Biochemist: The target is a DUF721 domain-containing protein from the Parcubacteria group.

Target sequence: MRVCPSLKFNLFMFSSLQKLLPRSIGGLDLNQYFVERQLKKAWQVVLSQKPRLDPKILKPLYLKNGVFFVGCANMCYASELRFQETELCQMINRALQRQAVNKIKFLSY

Starting binder: SVLEQLKRQIRKNLRIARRKEAESEETAEEFAEFAAEVLAQIINRFPESKESVKEYLRRLLESGKLSPIESELARILLERLEAS

Co-folded model of the target and the binder:
Amino acid sequence: MRVCPSLKFNLFMFSSLQKLLPRSIGGLDLNQYFVERQLKKAWQVVLSQKPRLDPKILKPLYLKNGVFFVGCANMCYASELRFQETELCQMINRALQRQAVNKIKFLSY
Amino acid sequence: SVLEQLKRQIRKNLRIARRKEAESEETAEEFAEFAAEVLAQIINRFPESKESVKEYLRRLLESGKLSPIESELARILLERLEAS
């Protein structure tokens, strides 16, 4: 069961801070964490604008090289959403107020 | 040293904030608040360096060389360190 999304956020921030002692402060990338946080906020805006998107099925993962990776528990649903890719990218970029997402990939979980 | 690594992180994130300001003032303000909060948490893990970091921030703010968003980041960070 996927019962602990809030623990995932707390663990991520806490784990990043613990790893800074004193071996890799210089390797910390706050901009990467900021962008990921903005992406999750933008995803929440998109969910509010498209009620047919089910947050229990769709989980935002990360953004890499203009590709937004989204976990999807139902690949038939993912197949249908691929036809909406352009619209979804436009909605996400509007919420981010910049052109950050060019493509969406759905990954099974 | 830990102190020099902390100073480098501060300078790095000041540059990032300045770059974001050129694209979106709102985004840059959000980044400045975020980075100040996280940097404060990190610096508080190194109490031996904390006073030196606060002095470094005061000197940066007094230098007159920071852009408005860089000053905002440095000011928020300093306020958080003084509050803790």

Every structure and outcome we discuss is computed, and none is measured.

Do the binder edits N13F and R19K make association with the target less stable?

Structural biologist: Yes, far less stable in the prediction. Binder N13, on helix 1, originally rests against target L30, while binder R19 only grazes target N31. The variant has no reliable pose, so its new contacts are unknown. Phenylalanine may be too bulky at position 13, but the two edits can't be judged separately. The starting design remains the current lead.

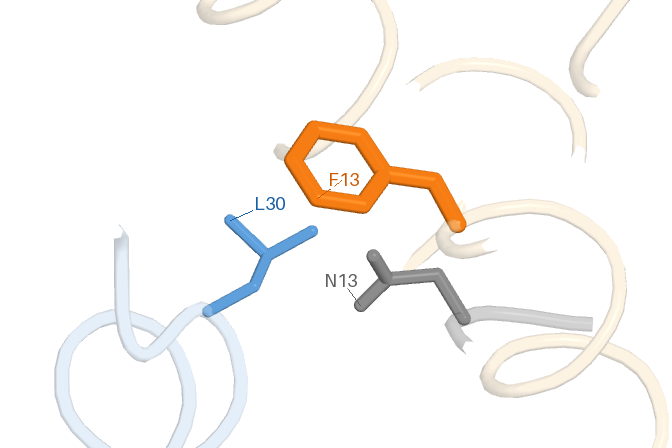
N13F beside target L30, with the old side chain gray, the new one orange and the target's residues blue. Here and below, any dashes link polar atoms that lie close in one sampled model; the text goes by what most predictions agree on, which may be fewer bonds.

Biochemist: Q9T with F34R: keep or toss, binding-wise?

Structural biologist: Toss; predicted binding worsens sharply. Binder Q9 hydrogen-bonds to the backbone of target I25 and L28. Binder F34, on helix 2, lies against the target's Y33, F34 and R37. The variant can't be placed with confidence. Threonine is probably too short to reach that backbone, and arginine would bring a positive charge toward target R37.

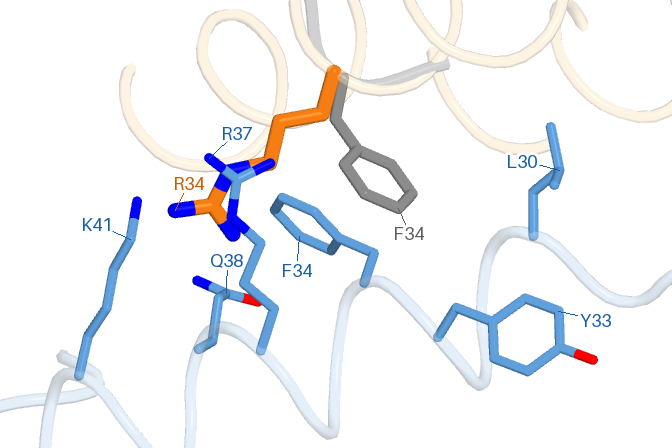
F34R, laid onto the earlier design's pose, near target L30, Y33, F34 and R37.

Biochemist: Rate Q41E with E79D: helps, hurts, or neutral?

Structural biologist: Neutral, as modelled. Binder Q41, on helix 2, only brushes target L17, and the glutamate finds no lasting partner. Binder position 79, on helix 4, has no consistent contact with either side chain. There seems little to gain or lose here, and the current lead stays.

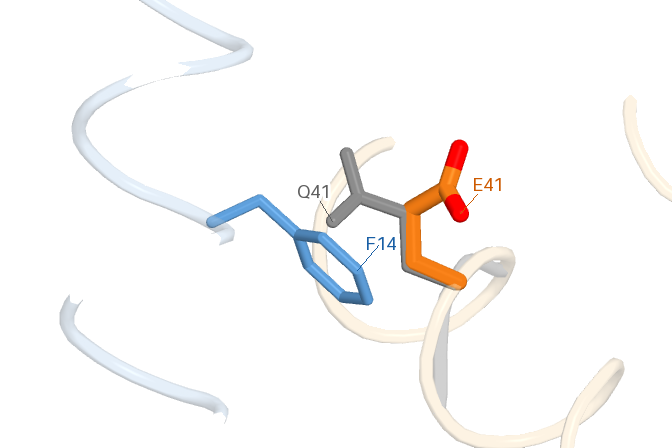
Q41E near target F14, with the old binder laid onto the new pose.

Biochemist: Can I order E30R with F34M without worrying about losing binding?

Structural biologist: No, binding is predicted to drop steeply. Binder E30 and F34 both lean on the ring of target F34, and no trustworthy pose emerges once they change. Methionine is hydrophobic but lacks a flat aromatic face, while arginine reverses the charge at position 30. Either could be responsible.

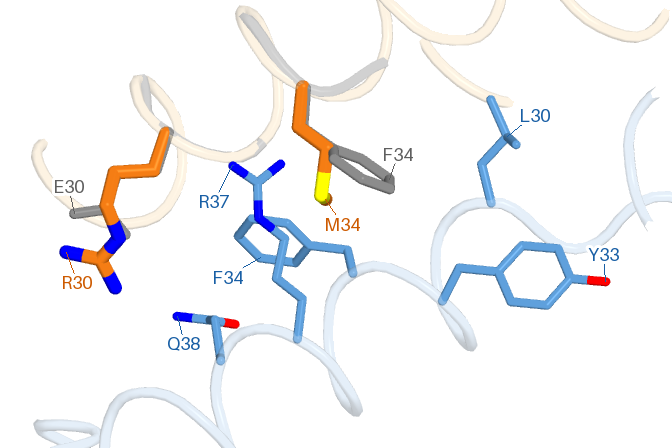
F34M and E30R, laid onto the earlier design's pose, near target Y33, F34, R37 and Q38.

Biochemist: Relative to the current lead, is the variant with F34K and V38T a tighter or a looser binder?

Structural biologist: Much looser, by prediction. Binder V38 sits one helical turn beyond binder F34 and touches target L17 and L30. Again the new pose is uncertain. I infer that putting a charge and a hydroxyl into this hydrophobic stripe makes it costly to bury.

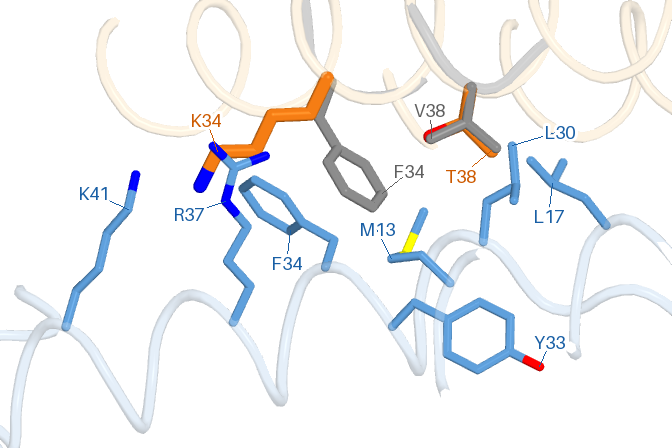
F34K and V38T, laid onto the earlier design's pose, near target L17, L30, Y33, F34 and R37.

Biochemist: Do Q5Y and V38I make the association less stable?

Structural biologist: Yes, the computed association is less stable. Binder Y5 keeps the glutamine's contact with target I25 and adds a hydrogen bond to the backbone of target G26. Binder I38 keeps target L30 but loses target L17. The pose also shifts, taking binder L6 off target I25 and breaking both backbone bonds from binder Q9. Those losses may outweigh the new bond.

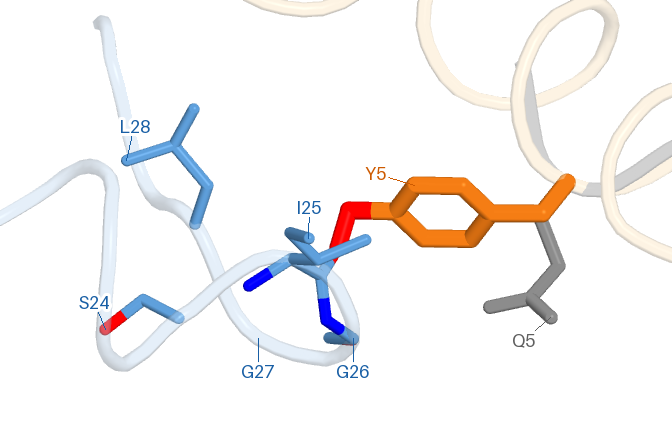
Q5Y near target I25, G26 and L28, with the old binder laid onto the new pose.

Biochemist: K20Y with Y56H: keep or toss?

Structural biologist: Keep; predicted binding improves, and this variant becomes the current lead. Binder K20, on helix 1, hydrogen-bonds to target N31 and touches target F34. Tyrosine does both and also packs against target N31 and R98, while binder T27 gains contact with that arginine too. A ring tipped with a hydroxyl plausibly suits this mix of aromatic and polar neighbors. Binder position 56, on helix 3, has no stable contact before or after, so the visible gain is around position 20, though neither edit is tested alone.

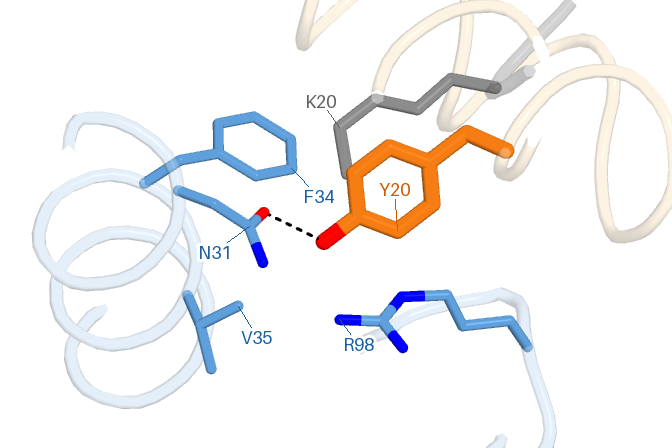
K20Y among target N31, F34, V35 and R98.

Biochemist: How do you rate I16F with E23V?

Structural biologist: It hurts predicted binding. At binder position 16, phenylalanine meets target N31 just as isoleucine does, with no new partner. Binder E23 grazes target R98, whereas valine grazes target Q97, and binder T27 loses target R98. Removing a negative charge near that arginine may contribute.

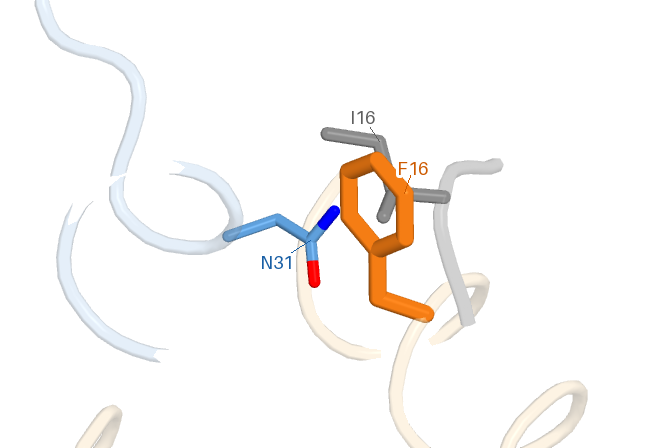
I16F next to target N31.

Biochemist: Can I order S24N with F31A and count on keeping binding?

Structural biologist: No, binding is expected to drop. Binder F31, on helix 2, covers target N31 and F34. Alanine reaches only the latter, and binder F34 loses a contact it has in the current lead with target L30. In the binder's loop, S24 skims target Q97 and R98, and asparagine skims only the glutamine. A gap left by the missing ring is a reasonable guess at the cause.

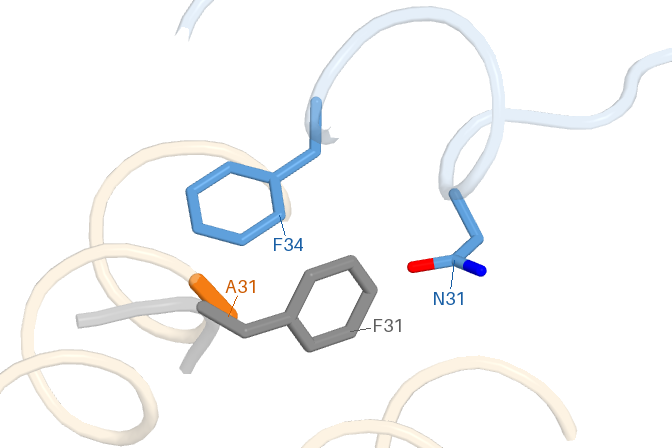
F31A facing target N31 and F34.

Biochemist: Is the variant with L6F and E23V tighter or looser than the current lead?

Structural biologist: Looser, in the prediction. Binder position 6 touches target I25 as either leucine or phenylalanine, and binder position 23 gives up only a faint contact with target R98. The contacts don't really explain the decline.

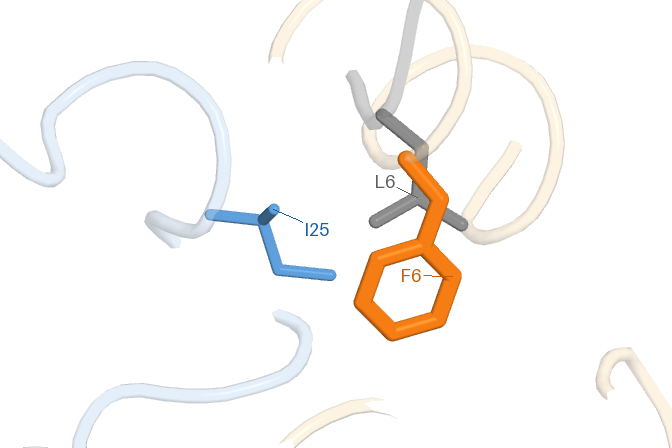
L6F alongside target I25.

Biochemist: Do E26A and T27V destabilize the association?

Structural biologist: No, it is predicted to become more stable, so both helix 2 edits join K20Y and Y56H in the current lead. Binder A26 gives up the glutamate's hydrogen bond to target Q97 and hardly reaches it. But binder V27 keeps the threonine's contacts with target F34 and R98 and adds target Q97. Meanwhile binder E23 forms a salt bridge with target R98, and binder E30 hydrogen-bonds to target Q97. Swapping a hydroxyl for a methyl and trimming its neighbor may let this patch settle more snugly.

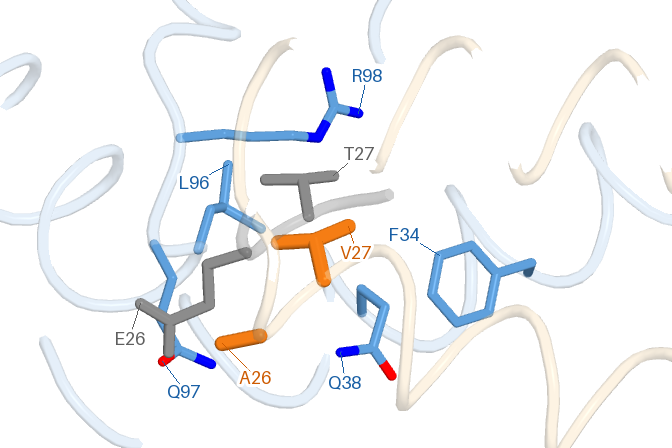
T27V and E26A near target F34, Q97 and R98.

Biochemist: Keep or toss E23V with I42F?

Structural biologist: Toss; modelled binding worsens. Valine can't form binder E23's salt bridge with target R98. Binder I42 touches target L21 and L28, while phenylalanine trades the former for target I25. Binder V38 picks up target L21, but hydrogen bonds vanish from binder Q5 to target G26 and from binder S24 and E30 to target Q97. Each variant containing E23V fares worse, though always with a second edit.

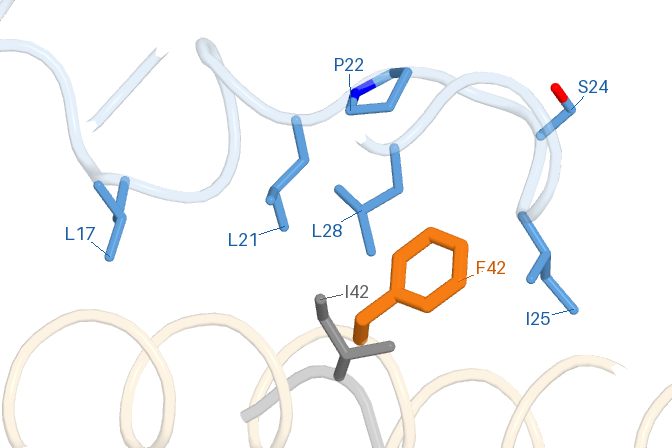
I42F among target L17, L21, I25 and L28.

Biochemist: E25P with H56F: helps, hurts, or neutral?

Structural biologist: Neutral for predicted binding. Neither binder position engages the target consistently, before or after. Proline often disrupts helices, but position 25 is at the start of helix 2, where it is usually easier to accommodate. The current lead is unchanged.

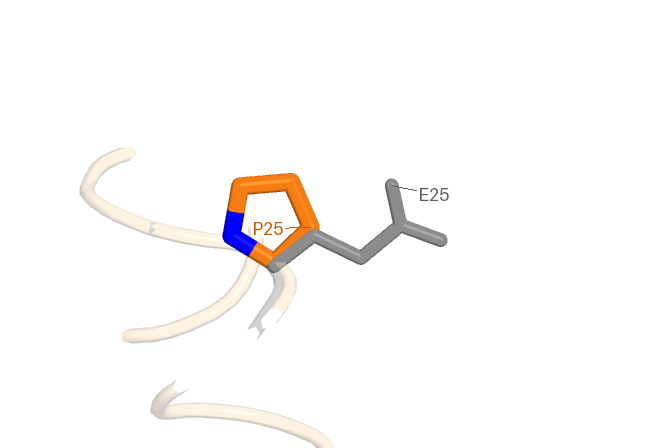
E25P, with no target residue close enough to be drawn.

Biochemist: Can I order F31Y with F34Y without risking binding?

Structural biologist: Yes, binding is expected to hold steady. Binder Y31 retains its packing and hydrogen-bonds to the backbone of target N31. Binder Y34 bonds to the backbone of target L30 and still touches target L30 and F34, but leaves target Y33 and R37. Binder E30 also loses its bond to target Q97. Gains and losses may cancel, and the edits aren't carried forward.

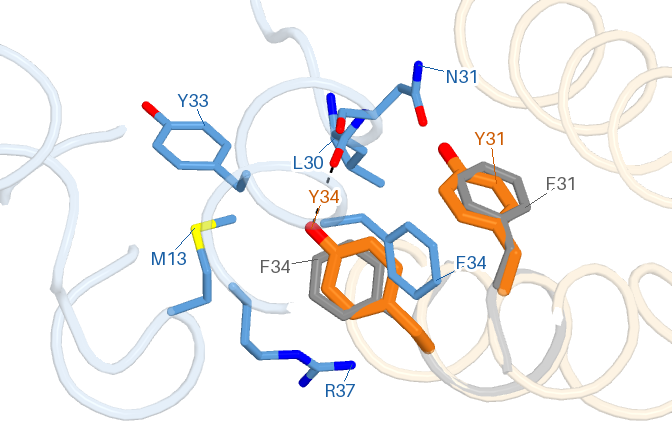
F34Y and F31Y near target L30, N31, Y33, F34 and R37.

Biochemist: Tighter or looser with V2M and Q9A?

Structural biologist: Looser, as computed. Binder M2 makes fuller contact with target I25 than valine does. Binder A9 touches it too, but has no side-chain amide to bond with the backbone of target I25 and L28. Helix 1 gains contacts with target G26 and D29, yet binder L6 leaves target I25, binder E23 loses its salt bridge, and binder S24 loses its bond to target Q97. Together with the Q9T variant, this suggests that extra packing is a poor substitute for the glutamine's bonds.

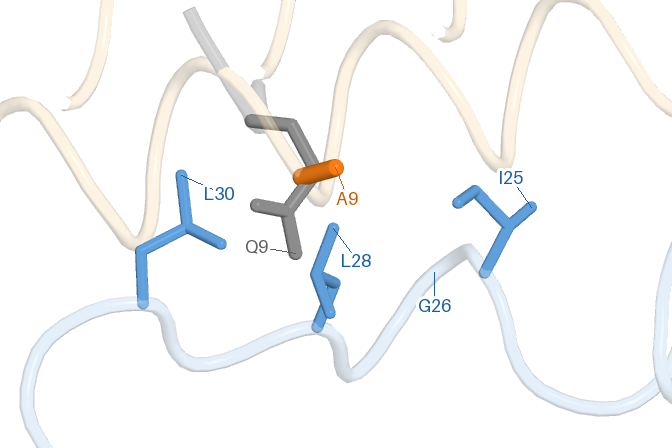
Q9A near target I25, G26, L28 and L30.

Biochemist: Is the association less stable with I16Y and F46I?

Structural biologist: No, predicted stability is about the same. Binder Y16 rests on target N31 as isoleucine does. In the loop after helix 2, binder I46 only skims target I25, where phenylalanine packs against it, and binder E30 loses its bond to target Q97. Both edited positions seem fairly tolerant, and the current lead stays.

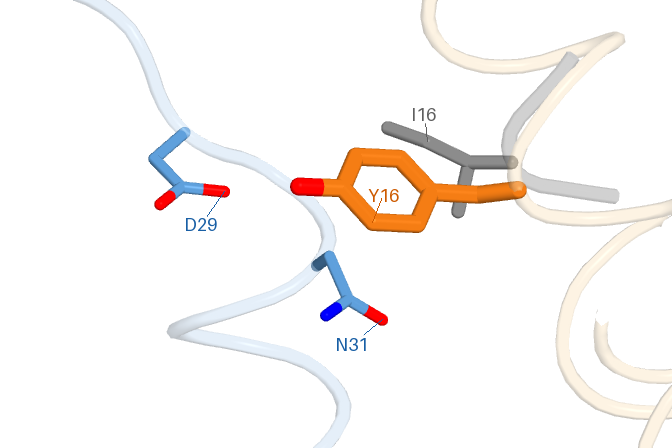
I16Y beside target D29 and N31.

Biochemist: F34K with F46Y: keep or toss?

Structural biologist: Toss; predicted binding weakens. Binder K34 still touches target Y33 and F34, but loses target L30 and sets its positive charge near target R37, which probably repels it. Binder Y46 preserves the contact with target I25. Although binder Q9 gains packing with target L28, the salt bridge to target R98 and the hydrogen bonds to target Q97 disappear.

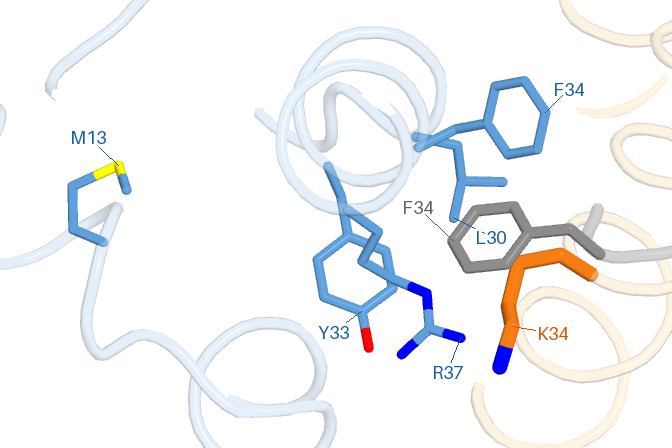
F34K near target L30, Y33, F34 and R37.

Biochemist: Rate S24D with E30D.

Structural biologist: It hurts badly in the prediction. Binder S24 hydrogen-bonds to the backbone of target Q97, which aspartate scarcely touches. Binder E30 bonds to target Q38 and Q97, while aspartate, one carbon shorter, keeps only the contact with target F34. Binder Y20 and E23 also lose target R98. Reach at position 30 and the hydroxyl at position 24 may both matter.

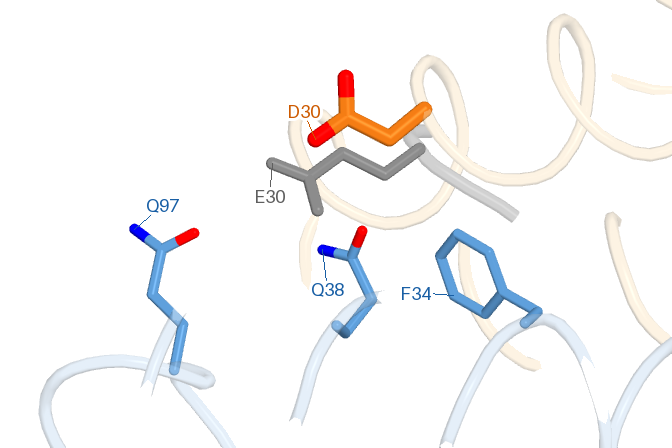
E30D near target F34, Q38 and Q97.

Biochemist: Which design comes out best overall?

Structural biologist: The one carrying K20Y, E26A, T27V and Y56H. Its predicted binding is far better than the starting design's, and its interface is modelled with confidence.

Final binder: SVLEQLKRQIRKNLRIARRYEAESEAVAEEFAEFAAEVLAQIINRFPESKESVKEHLRRLLESGKLSPIESELARILLERLEAS

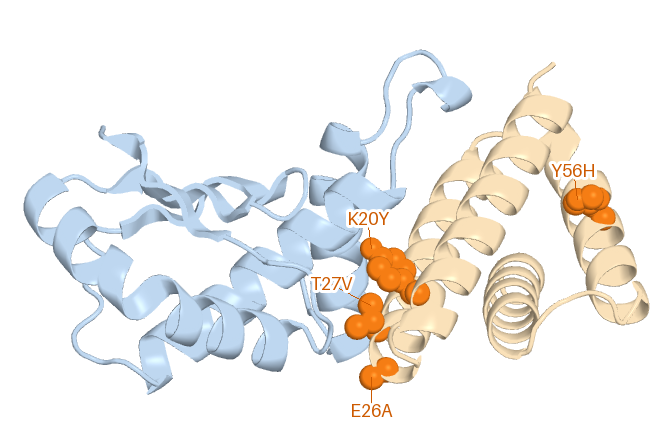
The whole final complex, with the target pale blue, the binder pale orange and side chains that differ from the start as orange spheres.

Biochemist: So what does this target want from a binder?

Structural biologist: The predictions favor three patches, though paired edits make each single-position preference an inference. The first is a hydrophobic face on helix 2. Binder positions 31 and 34 suit aromatic rings, either phenylalanine or tyrosine, around target L30 and F34. Binder V38, L39 and I42 extend that face across target L17, L21, L28 and L30.

The second is helix 1 against the target stretch from I25 to L30, with leucine at binder position 6, a compact residue at 13, and glutamines at 5 and 9 to bond with the target backbone.

The third surrounds target F34, Q97 and R98, where both improved variants gain contacts. It favors binder tyrosine at 20, alanine and valine at 26 and 27, serine at 24, and full-length glutamates at 23 and 30.

The predictions argue against positive charge or loss of the ring at binder position 34, shorter side chains at 9, 30 or 31, removing the charge at 23, and extra bulk at 6, 13, 38 or 42. They are most forgiving at binder positions 25, 41, 56 and 79, which make little or no contact with the target.